# Tuning an antibody against a KfrA DNA-binding domain

A phenylalanine stands among the glutamates of one helix in the target, a KfrA N-terminal DNA-binding domain-containing protein from Sphingomonas. A binder here meets oily and acidic surfaces side by side.

Target sequence: MMTEQITTVERAFELARSGACSSVNDLRQRLRREGYDAVHLHLHGASINKQLVDLMHAAKGSSGAE

Starting antibody Fv: VH: QVQLVQSGAEVVKPGASVKVSCKASGYTITSYSTHWVRQAPGQGLEWIGSILARVGLINYAQKFQGRATLTVDTSISTAYMELSRLRSDDTAVYYCTRFDYRRGRGMDVWGKGTTVTVSS VL: DIVMTQTPLSLSVTPGQPASISCKSSQSYVNERGNTLLSWYLQKPGQSPQSLIYKVSNRFSGVPDRFSGSGSGTDFTLKISRVEAEDVGVYYCGQADNYLMTFGSGTKVEIK

Co-folded model of the target and the binder:
Amino acid sequence: MMTEQITTVERAFELARSGACSSVNDLRQRLRREGYDAVHLHLHGASINKQLVDLMHAAKGSSGAE
Amino acid sequence: QVQLVQSGAEVVKPGASVKVSCKASGYTITSYSTHWVRQAPGQGLEWIGSILARVGLINYAQKFQGRATLTVDTSISTAYMELSRLRSDDTAVYYCTRFDYRRGRGMDVWGKGTTVTVSS
Amino acid sequence: DIVMTQTPLSLSVTPGQPASISCKSSQSYVNERGNTLLSWYLQKPGQSPQSLIYKVSNRFSGVPDRFSGSGSGTDFTLKISRVEAEDVGVYYCGQADNYLMTFGSGTKVEIK
């Protein structure tokens, strides 16, 4: 497959899994720095946001008690 | 050769669940999203949901939220669709299809379909 | 939630004559790359659907050039310049974003 740039939502999921972001706002800021337009995250609503939050919580499970 | 091979026909009772498989060959299943579409007898195409296994993104049509479950086992390149609390109006042919989300080419490869009959 | 409306519901065509199918969406959508992901599919009798057109007007490989797609915004059209016997079946439009899809109700094309 010729690799086109991955989608904004796809990159958001990568960042959420990595544990590098603590909130959707962190995600948006990181996406903007990477050159993505975070507008599309806003347009895709509550289901995607919930999935992102759940992924960020899972990535921080071991560190979130502190 | 790119193809999607679906599991065989199912006859199930109301209230039960069914799990349909869709084996991808000739491509890397994590490089595309997989969509599920059904067609009741004499009816049109109805989208059920999609899964992008690379990152774990799952979406369902509102009608199927809470009843449909989409998964992918990447080790055997197989997508699954499970539908619970079956009713007679769930009788349909269930298709899996590959979606080229990065190039925007949409549903470019379709499975042959799996007939699910919900019968008392 | 996008609703796709197809007209006509059925079409009876003399072989060799043109056919035109309309697909209208309840709202305009353009993805983050500036593309309208409007596609056309054909389901021949007894077969699974096959893909004809993507991004409004692009034919999939192997699709004859008598099939053409056009449109913008909320209004889209599939044209068959000269209908052949093998073109019989039900045609569906579908509009996507990157992870959601909505199909039109379908247009049955028959040869008379």

Every complex described here is a computed model, and every binding outcome is a prediction rather than a measurement. Binder residues carry H: for the heavy chain or L: for the light chain, while target residues have no prefix. Numbering is sequential along each chain.

At the start, CDR-H2 lies over the phenylalanine, Phe13, and nearby Val9. H:Arg54, H:Tyr101 and H:Arg102 converge on Glu10, while CDR-L1 meets the stretch from Glu4 to Thr8. Each mutant is compared with its parent, the best design so far.

## Mutant 1

What does H:Leu57→Val/H:Ile58→Arg/L:Glu32→Tyr do to binding?

Result: The mutant is predicted to bind more weakly and is set aside. Both heavy-chain positions keep their contacts, but L:Tyr32 gives up the glutamate's hydrogen bonds to Thr8 and bonds to the Gln5 backbone instead. Losing Thr8 is a plausible cost, though the mutations are not tested separately.

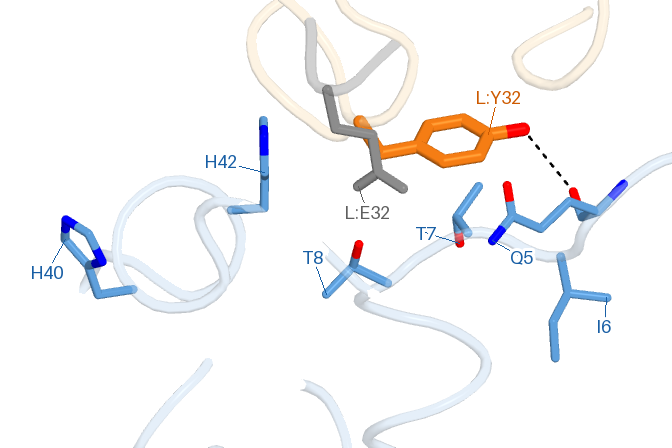
L:Glu32→Tyr near Gln5, Thr7 and Thr8, with the old side chain gray, the new one orange and target residues blue. Here and below, any dashes link polar atoms that lie close in one sampled model; the description keeps to bonds found in a majority of the models.

## Mutant 2

How does H:Val55→Ile/H:Leu57→Gly/L:Asn31→Asp fare?

Result: It comes out far behind in the prediction, with no reliable placement on the target. In the parent, H:Val55 and H:Leu57 both rest against Phe13, while L:Asn31 only grazes His40. Glycine has no side chain to cover Val9 and Phe13, which may account for part of the drop.

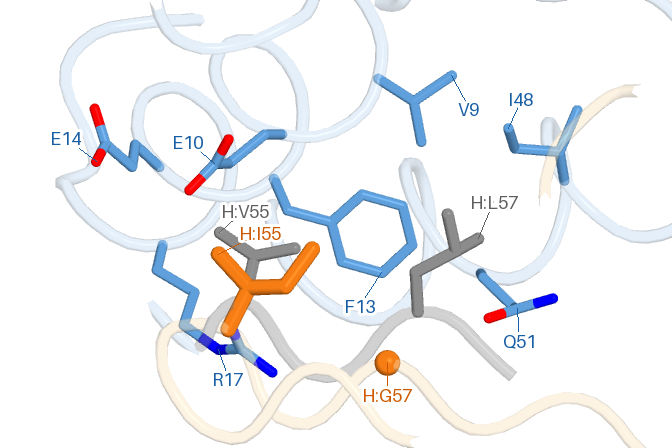
H:Val55→Ile/H:Leu57→Gly beside Val9, Glu10, Phe13 and Arg17.

## Mutant 3

Does H:Arg102→Asn/H:Arg103→Trp/L:Asn31→Gly help or hurt?

Result: Predicted binding is weaker, so the parent stays. In CDR-H3, H:Asn102 cannot keep the arginine's salt bridge to Glu10, and neighboring H:Tyr101 loses its hydrogen bond to the same glutamate. H:Trp103 gains packing against Thr3, apparently too little to compensate, and light-chain position 31 remains peripheral.

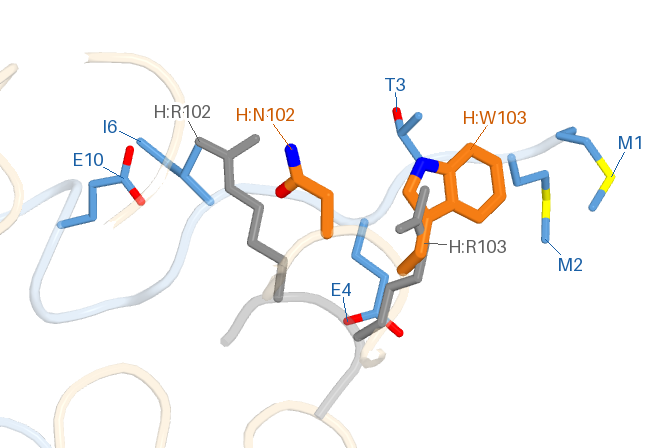
H:Arg102→Asn/H:Arg103→Trp with Thr3, Glu4 and Glu10.

## Mutant 4

What happens with L:Glu32→Arg alone?

Result: This mutant is predicted to bind far more weakly, and its position on the target is uncertain. The parent's glutamate hydrogen-bonds to both the backbone and the side chain of Thr8. Arginine's side chain donates hydrogen bonds rather than accepting them, so this spot probably prefers a carboxylate, consistent with mutant 1.

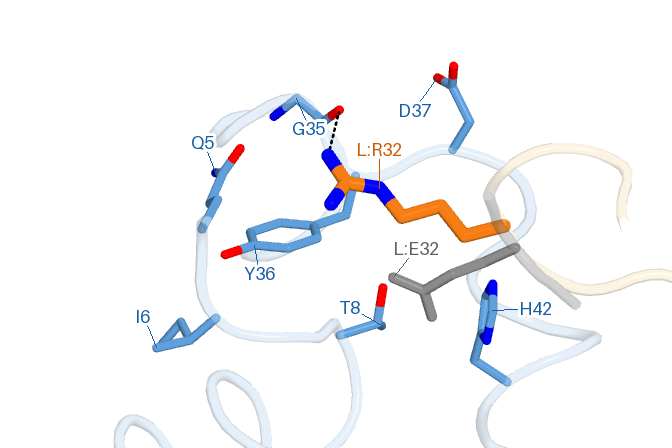
L:Glu32→Arg amid Thr8, Tyr36, Asp37 and His42.

## Mutant 5

How does H:Leu57→Trp/H:Ile58→Phe compare with the parent?

Result: The pair comes out ahead in the prediction and is carried forward. H:Trp57 covers Val9 and Phe13 as leucine did, while H:Phe58 keeps the backbone hydrogen bond to Gln51 and now also lies against that residue. Broader rings may fit this surface more closely, but neither mutation can claim the gain alone.

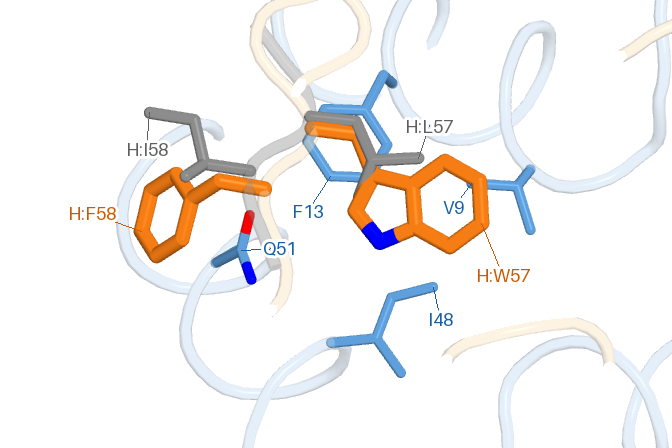
H:Leu57→Trp/H:Ile58→Phe next to Val9, Phe13, Ile48 and Gln51.

## Mutant 6

What is the effect of L:Tyr99→Met?

Result: It is predicted to bind more weakly, and tyrosine is retained. This CDR-L3 tyrosine touches Ile48 and hydrogen-bonds to the backbone at His42 and His44. Methionine makes no lasting contact with the target, probably because it lacks both the ring and the hydroxyl.

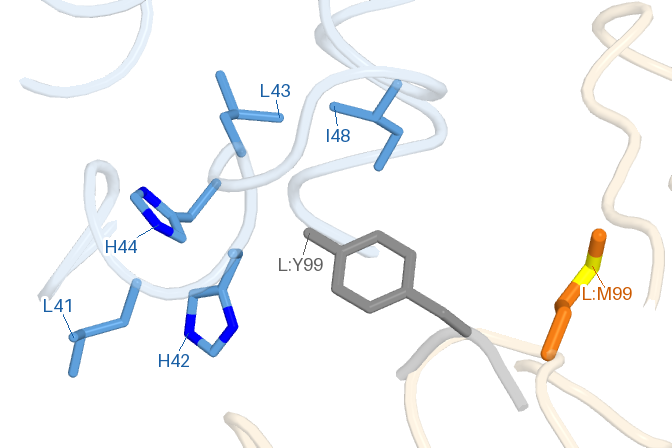
L:Tyr99→Met near His42, His44 and Ile48.

## Mutant 7

Where does H:Val55→Met/H:Phe58→Tyr leave the design?

Result: The design falls far behind in the prediction, and no convincing complex emerges. The parent's H:Val55 nestles against Glu10 and Phe13, its backbone bonded to Arg17. A longer methionine might crowd that spot, or the added hydroxyl might disturb packing at Gln51, but the two cannot be told apart here.

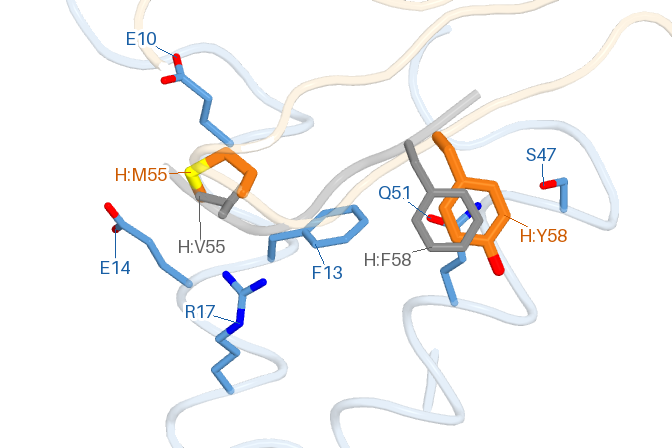
H:Val55→Met/H:Phe58→Tyr with Glu10, Phe13, Arg17 and Gln51.

## Mutant 8

Does H:Arg54→Ser/L:Arg33→Glu/L:Tyr99→Ile help or hurt?

Result: Much weaker binding is predicted, without a dependable pose. The mutations remove the arginines that pair with Glu10 and Glu14 (H:Arg54) and with Glu4 (L:Arg33), along with the hydroxyl of L:Tyr99. Making the binder more negative opposite these glutamates is a likely contributor.

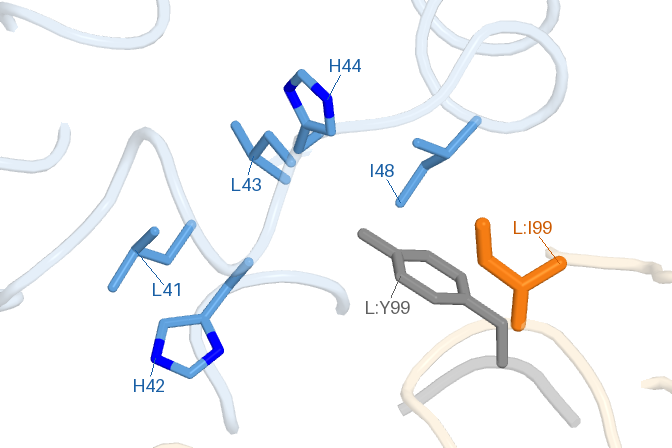
L:Tyr99→Ile beside His42, His44 and Ile48.

## Mutant 9

How does H:Trp57→Tyr/H:Arg105→Ile/L:Arg33→Tyr fare?

Result: It is predicted to bind more tightly and becomes the parent. H:Tyr57 keeps Val9 and Phe13 and also reaches Ile48 and Gln51, bridging two helical stretches. L:Tyr33 trades the Glu4 salt bridge for packing against Thr7, still bonding to the Gln5 backbone. Heavy-chain position 105 has no persistent contact before or after.

L:Tyr99 also shifts, leaving His42, His44 and Ile48 for Thr7 and Val9. The wider reach of H:Tyr57 is an attractive explanation, but this mutant does not isolate it.

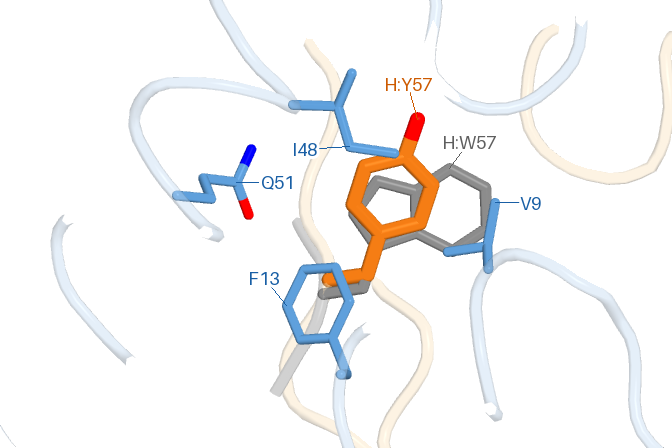
H:Trp57→Tyr among Val9, Phe13, Ile48 and Gln51.

## Mutant 10

What does L:Ala96→Glu do to binding?

Result: The prediction puts this mutant ahead, and the glutamate is carried forward. Neither residue at this CDR-L3 position makes sustained contact with the target. Nearby L:Asn98 gains a hydrogen bond to the His42 backbone, so the effect may work through loop shape, though the contacts do not establish a cause.

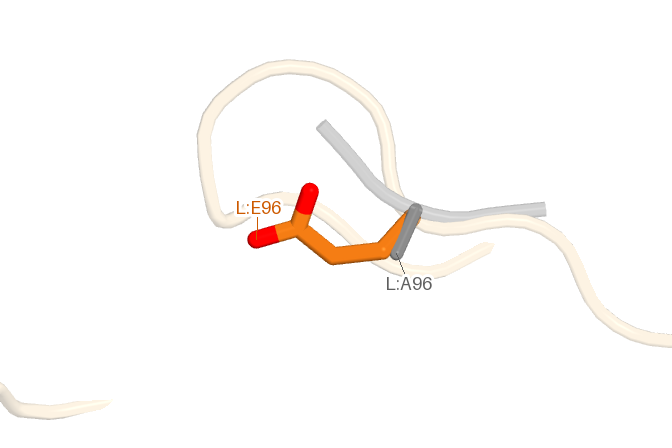
L:Ala96→Glu, with no target residue close enough to draw.

## Mutant 11

What happens with H:Arg54→Leu/H:Val55→Lys?

Result: The mutant is predicted to bind far more weakly and cannot be placed with confidence. Leucine cannot reproduce the salt bridges from H:Arg54 to Glu10 and Glu14. Lysine restores a positive charge next door, but that long, polar side chain may be a poor substitute for valine against Phe13.

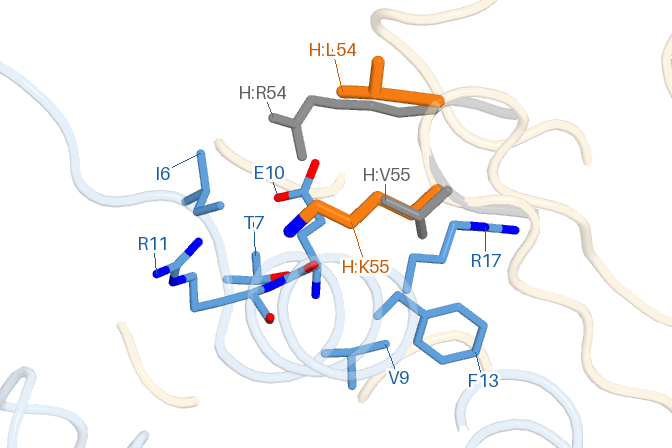
H:Arg54→Leu/H:Val55→Lys laid onto the parent's pose, near Ile6, Glu10, Phe13 and Arg17.

## Mutant 12

How does H:Tyr57→Ser/H:Arg102→Tyr/L:Tyr99→Trp compare with the parent?

Result: It trails by a wide margin in the prediction, with no trustworthy binding arrangement. Serine is too small to span Phe13 and Ile48, H:Tyr102 has no charge for Glu10, and L:Trp99 lacks tyrosine's hydroxyl for bonding to Thr7. Any of these losses could contribute.

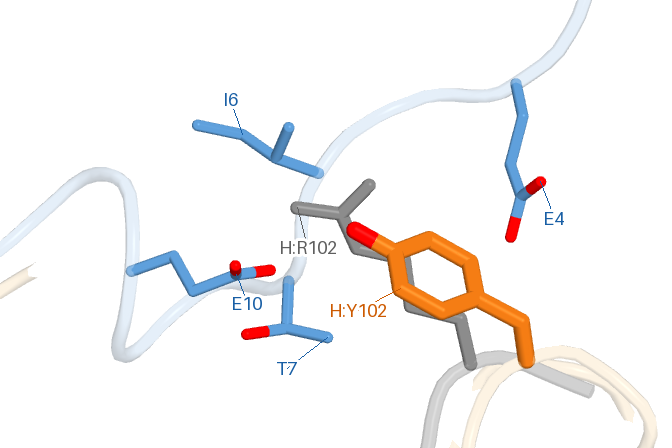
H:Arg102→Tyr overlaid on the parent's pose, with Glu4, Ile6, Thr7 and Glu10.

## Mutant 13

What is the effect of H:Val55→Lys/H:Gly56→Glu?

Result: Predicted binding is much weaker, and the pose is unresolved. Both mutations put charged side chains near Phe13, which valine presses against and glycine only brushes in the parent. This part of CDR-H2 may need small residues, and lysine could also be repelled by Arg17.

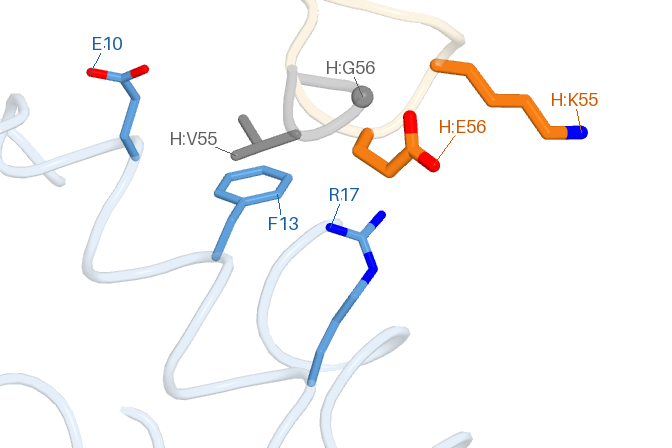
H:Val55→Lys/H:Gly56→Glu superimposed on the parent's pose, beside Glu10, Phe13 and Arg17.

## Mutant 14

Does H:Tyr57→Leu, a return to the starting residue, help or hurt?

Result: The reversion comes out far behind in the prediction. Leucine still meets Val9 and Phe13 but no longer reaches Ile48 or Gln51. Because this is a single mutation, it shows that the tyrosine matters in this parent, most likely by joining the two patches.

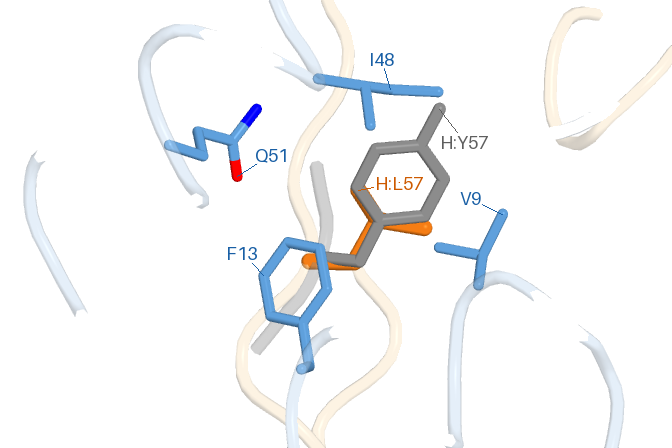
H:Tyr57→Leu with Val9, Phe13, Ile48 and Gln51.

## Mutant 15

Where does H:Leu52→Val/H:Tyr57→Thr/H:Arg102→Asp leave the design?

Result: It is predicted to bind far more weakly, with no well-defined complex. H:Leu52 only skims Glu10 in the parent, whereas the other two residues are closely engaged. Threonine removes the bridging ring, and aspartate turns a salt-bridge partner of Glu10 into a like charge, so both are plausible liabilities.

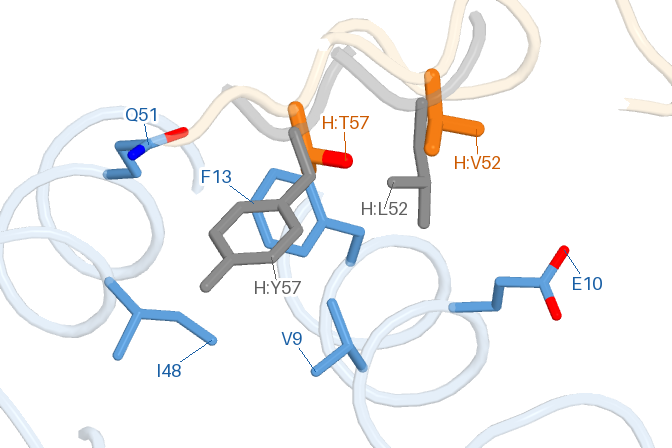
H:Leu52→Val/H:Tyr57→Thr laid onto the parent's pose, near Val9, Glu10, Phe13 and Ile48.

## Mutant 16

How does H:Leu52→Val/H:Tyr57→Trp fare?

Result: The prediction places it far behind the parent. Tryptophan holds Val9, Phe13 and Ile48 but misses Gln51, and H:Val52 loses leucine's faint touch on Glu10. These modest changes do not fully explain so large a drop. Tryptophan is part of a gain in mutant 5, but there it replaces leucine rather than tyrosine.

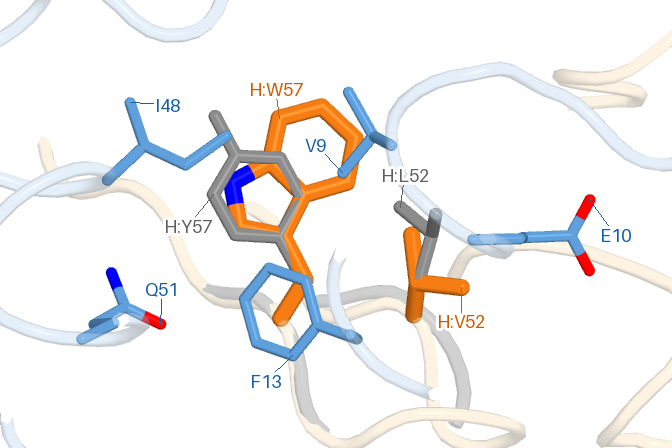
H:Leu52→Val/H:Tyr57→Trp beside Glu10, Phe13, Ile48 and Gln51.

## Mutant 17

What does H:Val55→Asn/H:Arg102→Gly do to binding?

Result: Far weaker binding is predicted, and the parent stands. H:Asn55 keeps the Phe13 contact and the backbone bond to Arg17 but no longer rests on Glu10. H:Gly102 loses the Glu10 salt bridge and the packing against Glu4 and Ile6, while H:Arg54 lets go of Glu14. A looser hold on the acidic patch is the likely cause.

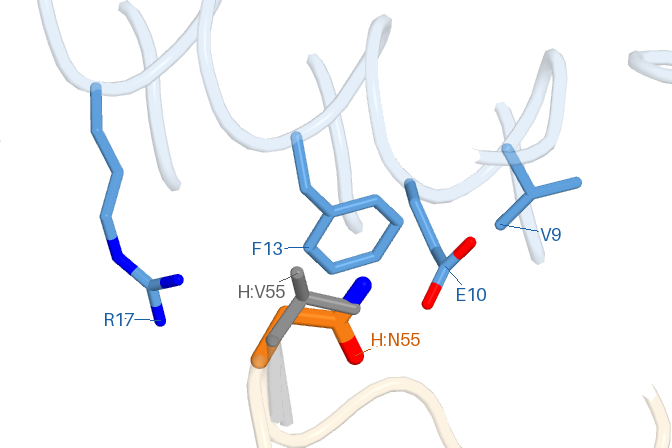
H:Val55→Asn near Val9, Glu10, Phe13 and Arg17.

## The final design and what the target wants

The best design is mutant 10, which is predicted to bind far more tightly than the start and has a confidently modeled interface. It carries H:Leu57→Tyr/H:Ile58→Phe/H:Arg105→Ile/L:Arg33→Tyr/L:Ala96→Glu.

Final sequence: VH: QVQLVQSGAEVVKPGASVKVSCKASGYTITSYSTHWVRQAPGQGLEWIGSILARVGYFNYAQKFQGRATLTVDTSISTAYMELSRLRSDDTAVYYCTRFDYRRGIGMDVWGKGTTVTVSS VL: DIVMTQTPLSLSVTPGQPASISCKSSQSYVNEYGNTLLSWYLQKPGQSPQSLIYKVSNRFSGVPDRFSGSGSGTDFTLKISRVEAEDVGVYYCGQEDNYLMTFGSGTKVEIK

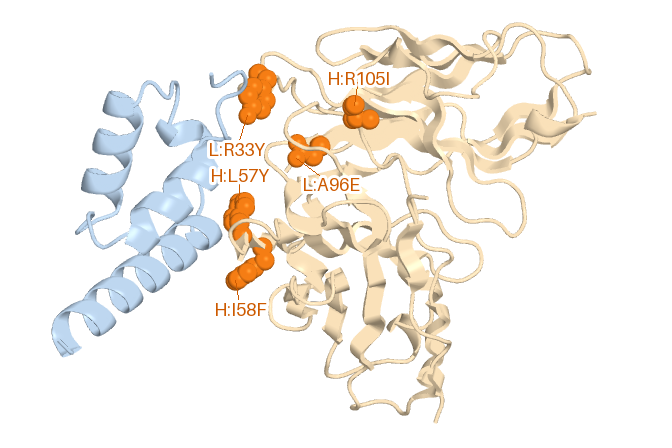
The whole final complex, with the target pale blue, the binder pale orange and side chains that differ from the start as orange spheres.

On the hydrophobic patch, the predictions favor a ring that spans Val9, Phe13, Ile48 and Gln51, and H:Tyr57 does this best among the residues tried. Beside it, compact H:Val55 fits against Glu10 and Phe13, and aromatic H:Phe58 rests on Gln51. Every replacement of H:Val55 falls far behind, although always in company with other mutations.

On the acidic patch, they favor positive charges and hydrogen-bond donors: H:Arg54 for Glu10 and Glu14, and H:Arg102 and H:Tyr101 for Glu10. The evidence for the arginines comes from combined mutations, and that for H:Tyr101 from contacts alone.

In the light chain, single mutations support a carboxylate facing Thr8 (L:Glu32), a hydroxyl-bearing ring in CDR-L3 (L:Tyr99), and L:Glu96, whose benefit seems indirect. L:Tyr33 suggests that a salt bridge to Glu4 is dispensable.

The predictions argue against shrinking H:Tyr57, putting longer or polar side chains in place of H:Val55, removing the positive charges around Glu10, or reversing the charge that faces Thr8.